User: A histidine sits amid the nonpolar side chains on one helix of this Burkholderiaceae phasin protein. How does the minibinder meet that surface?

Target: MTTNDEMLLRSMTALVSAHSKAISRFGANVVVMTKFLEAVLPQLSGAQIERTVQAFRAQIGEAMAVADADAGVLPGEYRATLIEQSNVLLNRLGGNAPPASTSSH

Starting binder: SKYKELFLEQLEKLAAPIKVMKLAVASMGDDENKKIAEETIKEVAKRIKILKSLAKSSVSDSTAKKALKLLAKSFIGPEILKDPRVKKLLKQ

The predicted pose of the binder on its target:
Amino acid sequence: MTTNDEMLLRSMTALVSAHSKAISRFGANVVVMTKFLEAVLPQLSGAQIERTVQAFRAQIGEAMAVADADAGVLPGEYRATLIEQSNVLLNRLGGNAPPASTSSH
Amino acid sequence: SKYKELFLEQLEKLAAPIKVMKLAVASMGDDENKKIAEETIKEVAKRIKILKSLAKSSVSDSTAKKALKLLAKSFIGPEILKDPRVKKLLKQ
């Protein structure tokens, strides 16, 4: 086994560890943000919820456009998750009735 | 040589997870949490660059196979296991 072989295997081990750390970090951030959101939403008035829904739809639309620009590189699950989770949140905010114009495509 | 070429090909599939991480970090507030996330992504990108350089150098085919097994256990494992060539070569 050569020095290059040893370096490759050590570098692969380091990469796997770095990926695990990155996934754990993003997962924990999602939990923190979700818990904060759960604490905030009951504090909002109906008017604040309505304005929040409108801003959220626009911001998710921008995130979808960015995802579409990179569609050849991004996993399909990324875009599907954006749609799925945005709909879950909109349902919790009482925004289930009005369909977004982008949902008709 | 087949394992080395296959390993390099599968390494290119890491671009998508890096892009996803960059998009997620771009959405974060400008704070210490964002800074640490950026450093984490830089570390992953650095490791990929080193791996590409090493895999192009003089590396044995048996070591390339071991590297493919490690990659299959990583975040991108489900994606690379869709390739039947990878599945076949990594049977236990």
């Amino acid at each position: 086994m050569t020095t290059n072989d040893e370096m490759l295997l050590r570098s692969m081990t380091a990469l796997v560890s770095a990926h695990s750390k990155a996934i754990s970090r993003f997962g924990a951030n999602v939990v923190v943000m979700t818990k904060f959101l759960e604490a905030v939403l009951p504090q909002l008035s109906g008017a604040q919820i309505e304005r929040t829904v409108q801003a959220f739809r626009a911001q998710i639309g921008e995130a979808m456009a960015v995802a579409d620009a990179d569609a050849g590189v991004l996993p399909g699950e990324y875009r599907a998750t954006l749609i799925e989770q945005s709909n879950v949140l909109l349902n919790r905010l009482g925004g289930n009735a009005p369909p977004a114009s982008t949902s008709s495509h | 040589s087949k394992y080395k070429e296959l390993f390099l090909e599968q390494l290119e599939k890491l671009a998508a997870p890096i892009k996803v991480m960059k998009l997620a970090v771009a959405s974060m507030g400008d704070d210490e949490n964002k800074k640490i996330a950026e450093e984490t992504i830089k570390e992953v990108a650095k490791r990929i660059k080193i791996l590409k350089s090493l895999a192009k150098s003089s590396v044995s085919d048996s070591t390339a196979k071991k590297a493919l097994k490690l990659l299959a256990k990583s975040f991108i494992g489900p994606e690379i296991l869709k390739d039947p060539r990878v599945k076949k070569l990594l049977k236990q």

Model: Binder Leu14, Val44 and Phe75 surround that histidine, target His19. The binder's second and third helices cover target Leu8, Met12 and Leu15, while its first reaches target Leu74 and Tyr78. All structures and binding effects here come from computation, not measurement.

User: What does V20A do to the binder?

Model: It ranks about the same, so valine stays. Alanine still reaches target Pro75 and Tyr78, which may make the smaller side chain adequate.

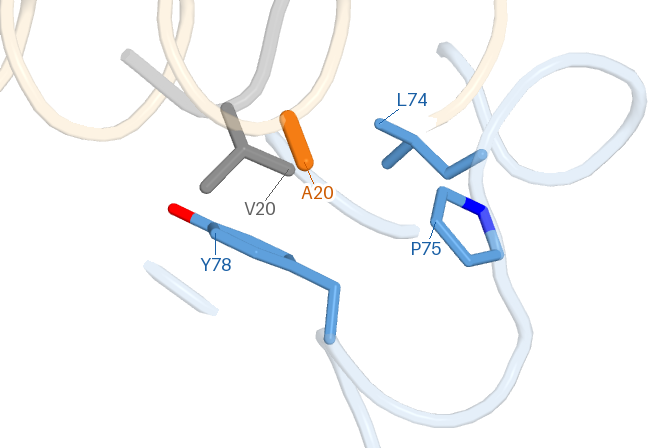
V20A near target Leu74, Pro75 and Tyr78, with the old side chain gray, the new one orange and target residues blue. Each close-up shows one of several predicted models, with close polar atoms joined by dashes; only those that persist from model to model count as bonds in the text.

User: And L14F?

Model: No real difference is expected, and leucine stays. The ring keeps the first helix's contact with target His19 and adds Leu15, without evident benefit.

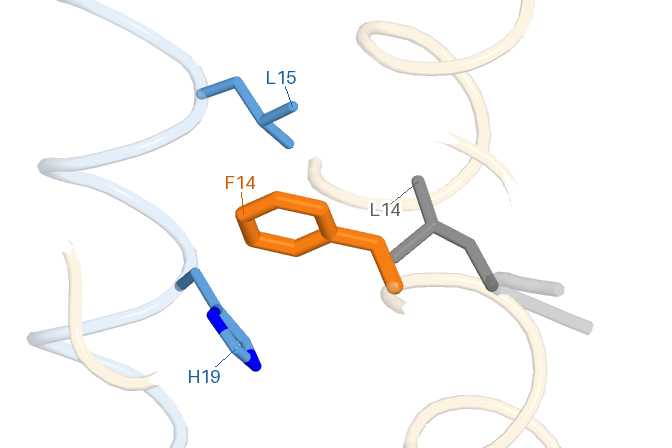
L14F beside target Leu15 and His19.

User: What about R47E?

Model: This mutant ranks higher and becomes the best design so far. Either side chain lies against target Ala14 and Leu15 from the second helix. Binder Ile41 gains target Phe26 while other contacts disappear, so the contacts don't clearly explain why reversing the charge is favored.

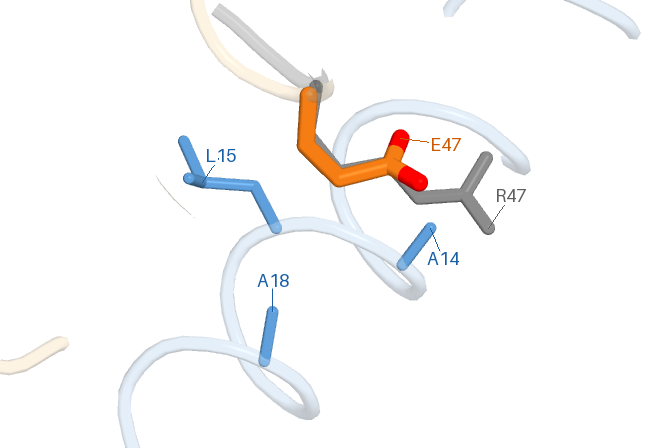
R47E beside target Ala14, Leu15 and Ala18.

User: Adding A16K to that?

Model: It is expected to hurt badly and is dropped. Alanine on the first helix grazes target Val73 and Pro75, and lysine only Val73. Binder Lys19 also loses its salt bridge to target Asp70 and its contact with Leu74, suggesting that the long, charged newcomer disturbs the fit at this loop.

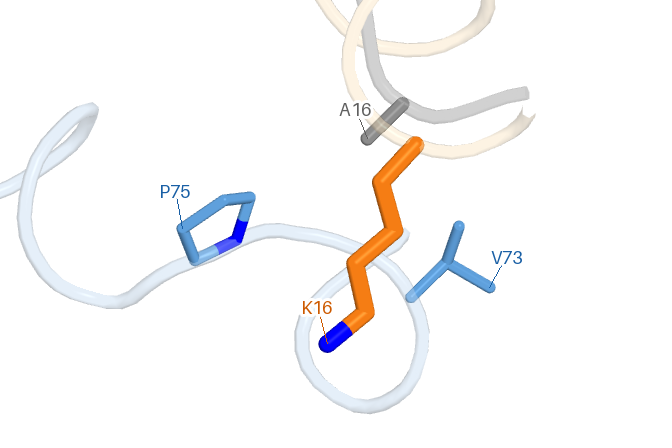
A16K near target Val73 and Pro75.

User: How does A16M+L71N fare?

Model: It ranks far lower and is discarded. The complex cannot be placed reliably, so the new contacts are unknown. Bulk at binder position 16 could be responsible, as could a polar amide replacing the leucine against target Met12.

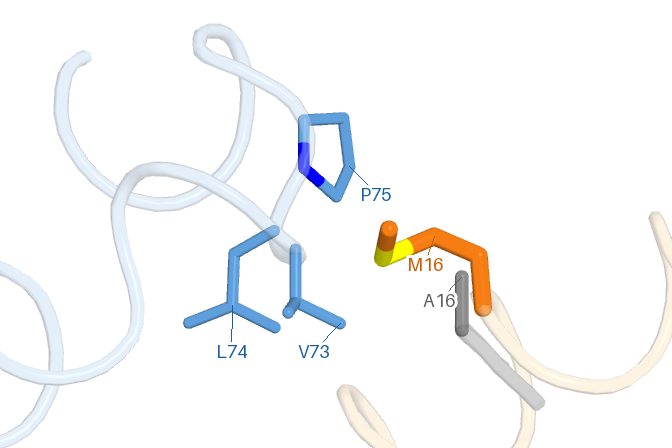
A16M with target Val73, Leu74 and Pro75.

User: And A37V+V59L?

Model: A weaker binder is expected, so neither is kept. Binder Val37 meets target Phe26 more fully than alanine, but the binder's loop residue 59 keeps only target Leu8, losing Asn4 and Asp5. Binder Lys19 loses its salt bridge too. Either change could carry the cost.

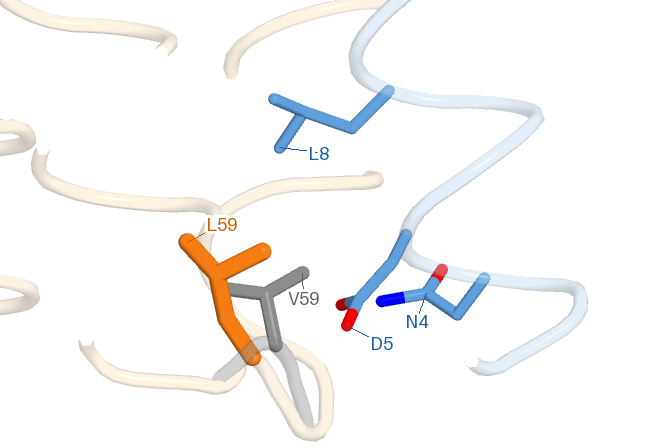
V59L near target Asn4, Asp5 and Leu8.

User: What happens with F75H?

Model: It ranks lower and is set aside. Phenylalanine in this binder loop rests against target His19, whereas histidine lies against target Ser20 and Ile23. Leaving His19 may be the penalty.

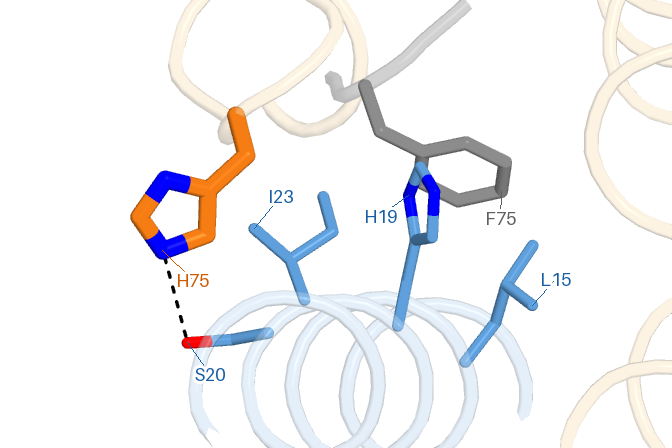
F75H among target Leu15, His19, Ser20 and Ile23.

User: What about F7L+T40D?

Model: The pair is expected to help and joins R47E in the best design so far. On the binder's second helix, Asp40 keeps threonine's contact with target Ala22 and adds a salt bridge to target Arg25. Binder residue 7 shifts from target Met12 to Leu8. The charge pairing is a plausible cause, though neither change is tested alone.

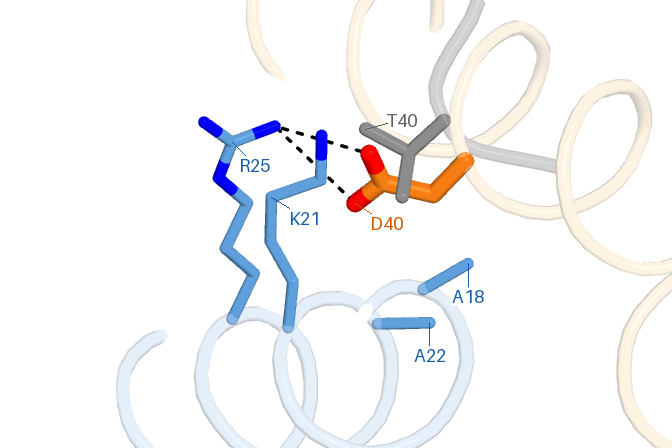
T40D near target Ala18, Lys21, Ala22 and Arg25.

User: And M28S+E43F?

Model: This mutant ranks lower and is not kept. Binder Phe43 covers target Ala14 and Ala18, where glutamate only skims Ala18, but binder Ser28 gives up methionine's light touch on target Phe26 and Asn29. Binder Ser60 also loses a hydrogen bond to target Asp5. Such losses may outweigh the added nonpolar contact.

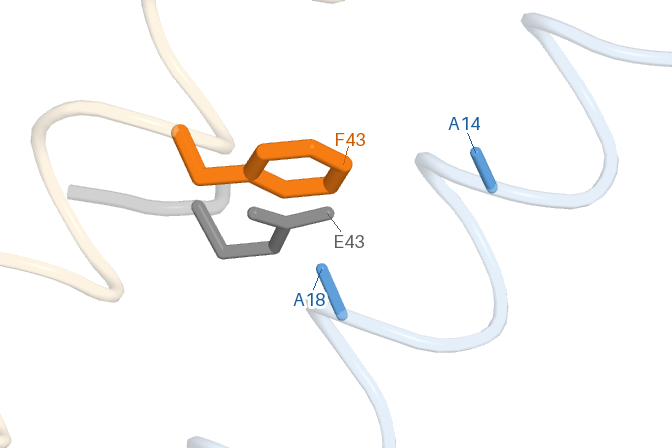
E43F beside target Ala14 and Ala18.

User: How about L11Y+L71F?

Model: It is expected to be a much weaker binder, so both leucines stay. Binder Tyr11 loses a faint contact with target Leu15, while binder Phe71 still meets target Met12. That hardly explains so large a drop, though the rings might strain the binder's own packing.

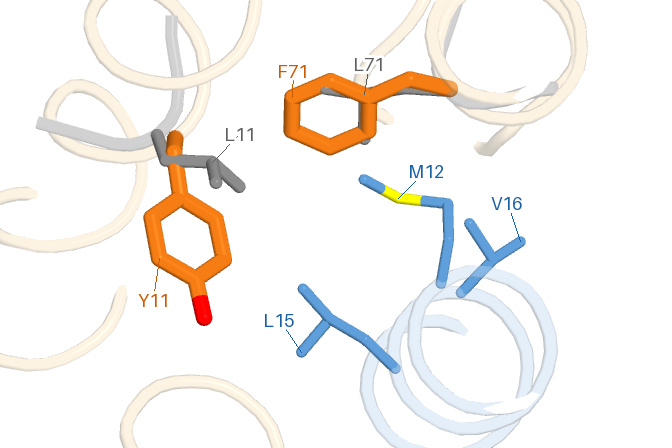
L11Y+L71F near target Met12, Leu15 and Val16.

User: What does L23A+F75S do?

Model: It ranks higher, and both changes enter the best design so far. Binder Ser75 hydrogen-bonds to target His19, whereas phenylalanine by now sits against target Ser20. Binder Ala23 keeps target Leu74 but releases Tyr78, which binder Ala24 picks up. A small hydroxyl may suit the histidine's polar ring, but the credit cannot be separated.

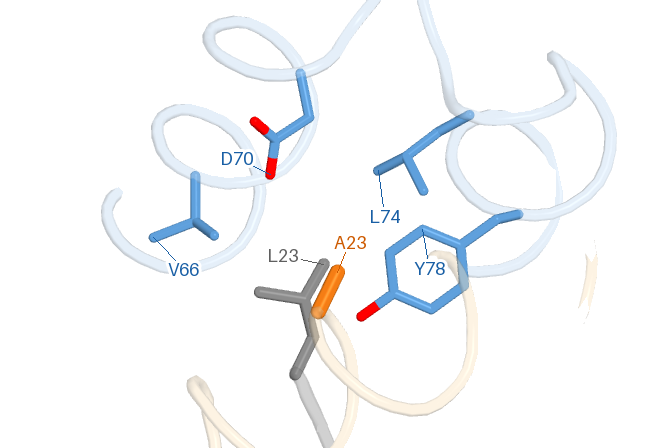
L23A near target Val66, Asp70, Leu74 and Tyr78.

User: And I76F?

Model: The ranking is essentially unchanged, so isoleucine remains. Both side chains reach target Leu15 and His19 from the binder's loop, and either seems to supply enough nonpolar surface.

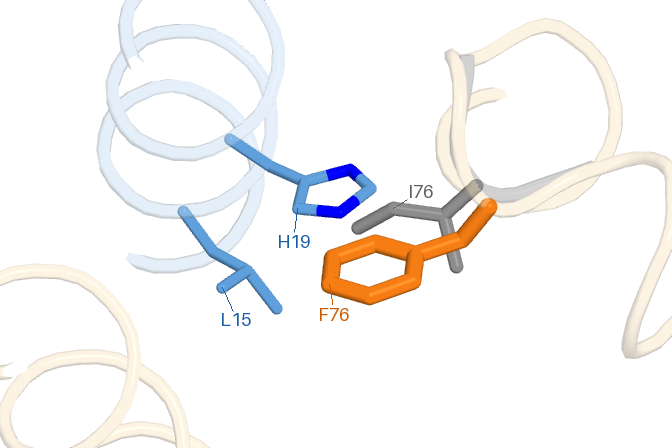
I76F beside target Leu15 and His19.

User: What about V59I+S75H?

Model: This pair is expected to hurt and is dropped. Binder Ile59 keeps valine's contacts with target Asn4 and Leu8, while binder His75 trades the hydrogen bond to target His19 for contact with Ser20. The resemblance to F75H points toward the histidine, without clearing isoleucine.

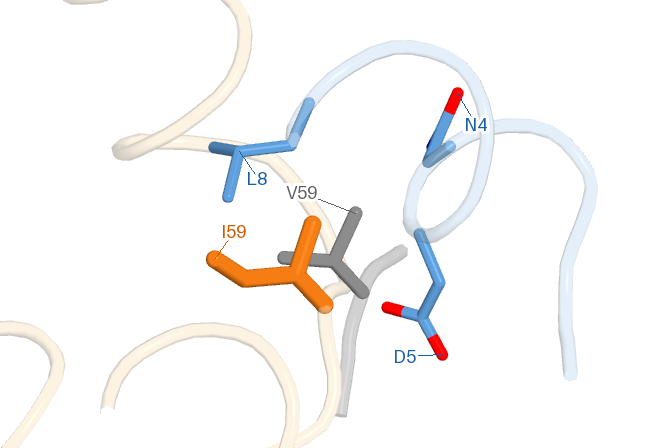
V59I near target Asn4, Asp5 and Leu8.

User: And A67N+S75K?

Model: It ranks far lower, and neither is retained. On the binder's third helix, Asn67 keeps alanine's contacts but puts a polar amide against greasy target Leu8 and Met12. Binder Lys75 loses the bond to target His19 and only brushes Ser20 and Ser24. Both could contribute.

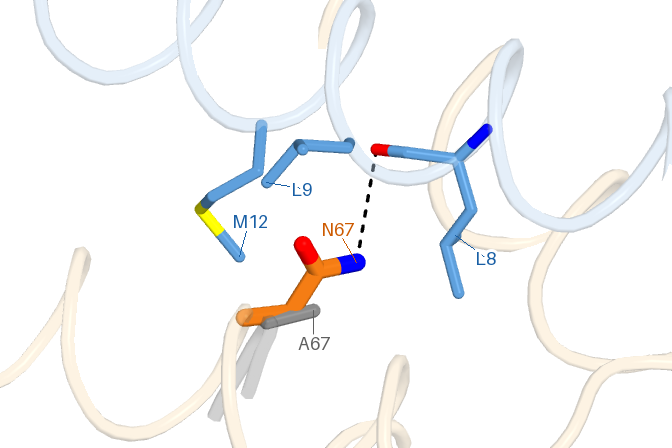
A67N beside target Leu8, Leu9 and Met12.

User: How does L51A+L54V compare?

Model: It comes out about level, and the leucines stay. Binder Ala51 gives up packing against target Leu8, Ser11, Met12 and Leu15, and makes a backbone hydrogen bond to Ser11. Binder Val54 still meets target Met7 and Leu8. The contacts leave this tolerance unexplained.

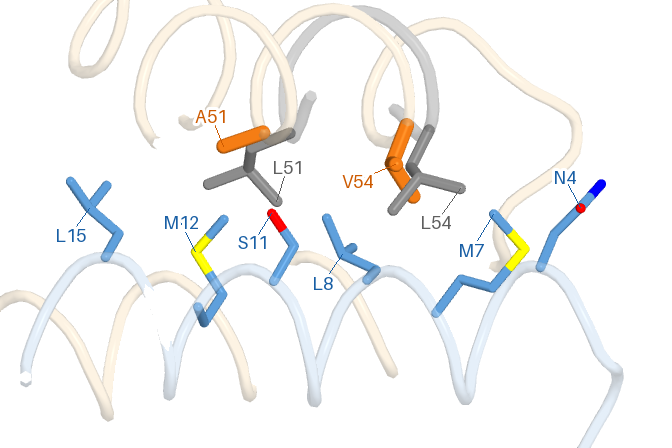
L51A+L54V along target Met7, Leu8, Ser11, Met12 and Leu15.

User: And S27V?

Model: It is expected neither to help nor to hurt, so serine stays. Valine on the first helix firms up glancing contacts with target Ala63 and Val66, perhaps offset by binder Val44 losing target His19.

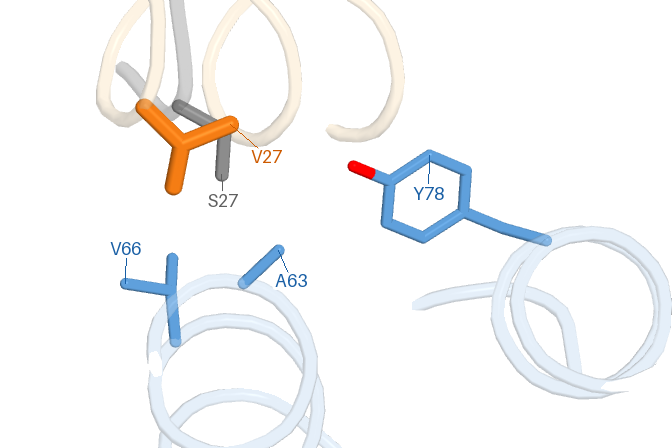
S27V near target Ala63, Val66 and Tyr78.

User: Which design is best overall?

Model: The one carrying F7L+L23A+T40D+R47E+F75S. It ranks far higher than the start, and its interface is confidently predicted.

Final binder: SKYKELLLEQLEKLAAPIKVMKAAVASMGDDENKKIAEEDIKEVAKEIKILKSLAKSSVSDSTAKKALKLLAKSSIGPEILKDPRVKKLLKQ

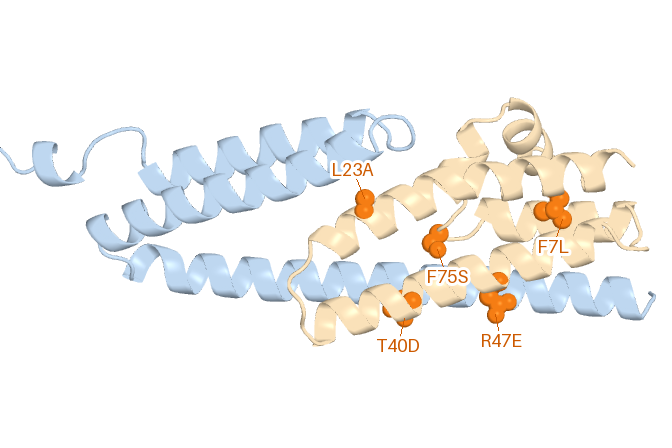
The final complex, with the target pale blue, the binder pale orange and side chains that differ from the start as orange spheres.

User: What does this target want from a binder?

Model: The predictions favor a nonpolar face with a few matched polar partners. Binder Leu7, Ile48, Leu54, Val59, Ala67, Leu70, Leu71 and Ile76 cover the target's Leu8, Met12 and Leu15 stripe. Small binder residues at 20, 23 and 24 meet the patch around target Leu74 and Tyr78.

Binder Ser60 and Thr63 hydrogen-bond to target Asp5. The favored design also has aspartate at 40 for target Arg25 and serine at 75 for target His19, though each arrives with a second change. Glutamate over arginine at binder position 47 is the only gain shown alone.

The predictions disfavor long side chains at binder position 16 and histidine at 75. From paired changes only, they also caution against lysine at 75, asparagine at 67, replacing Leu71 with asparagine or phenylalanine, and enlarging Val59. Extra nonpolar bulk at 14, 27 or 76 brings no expected gain.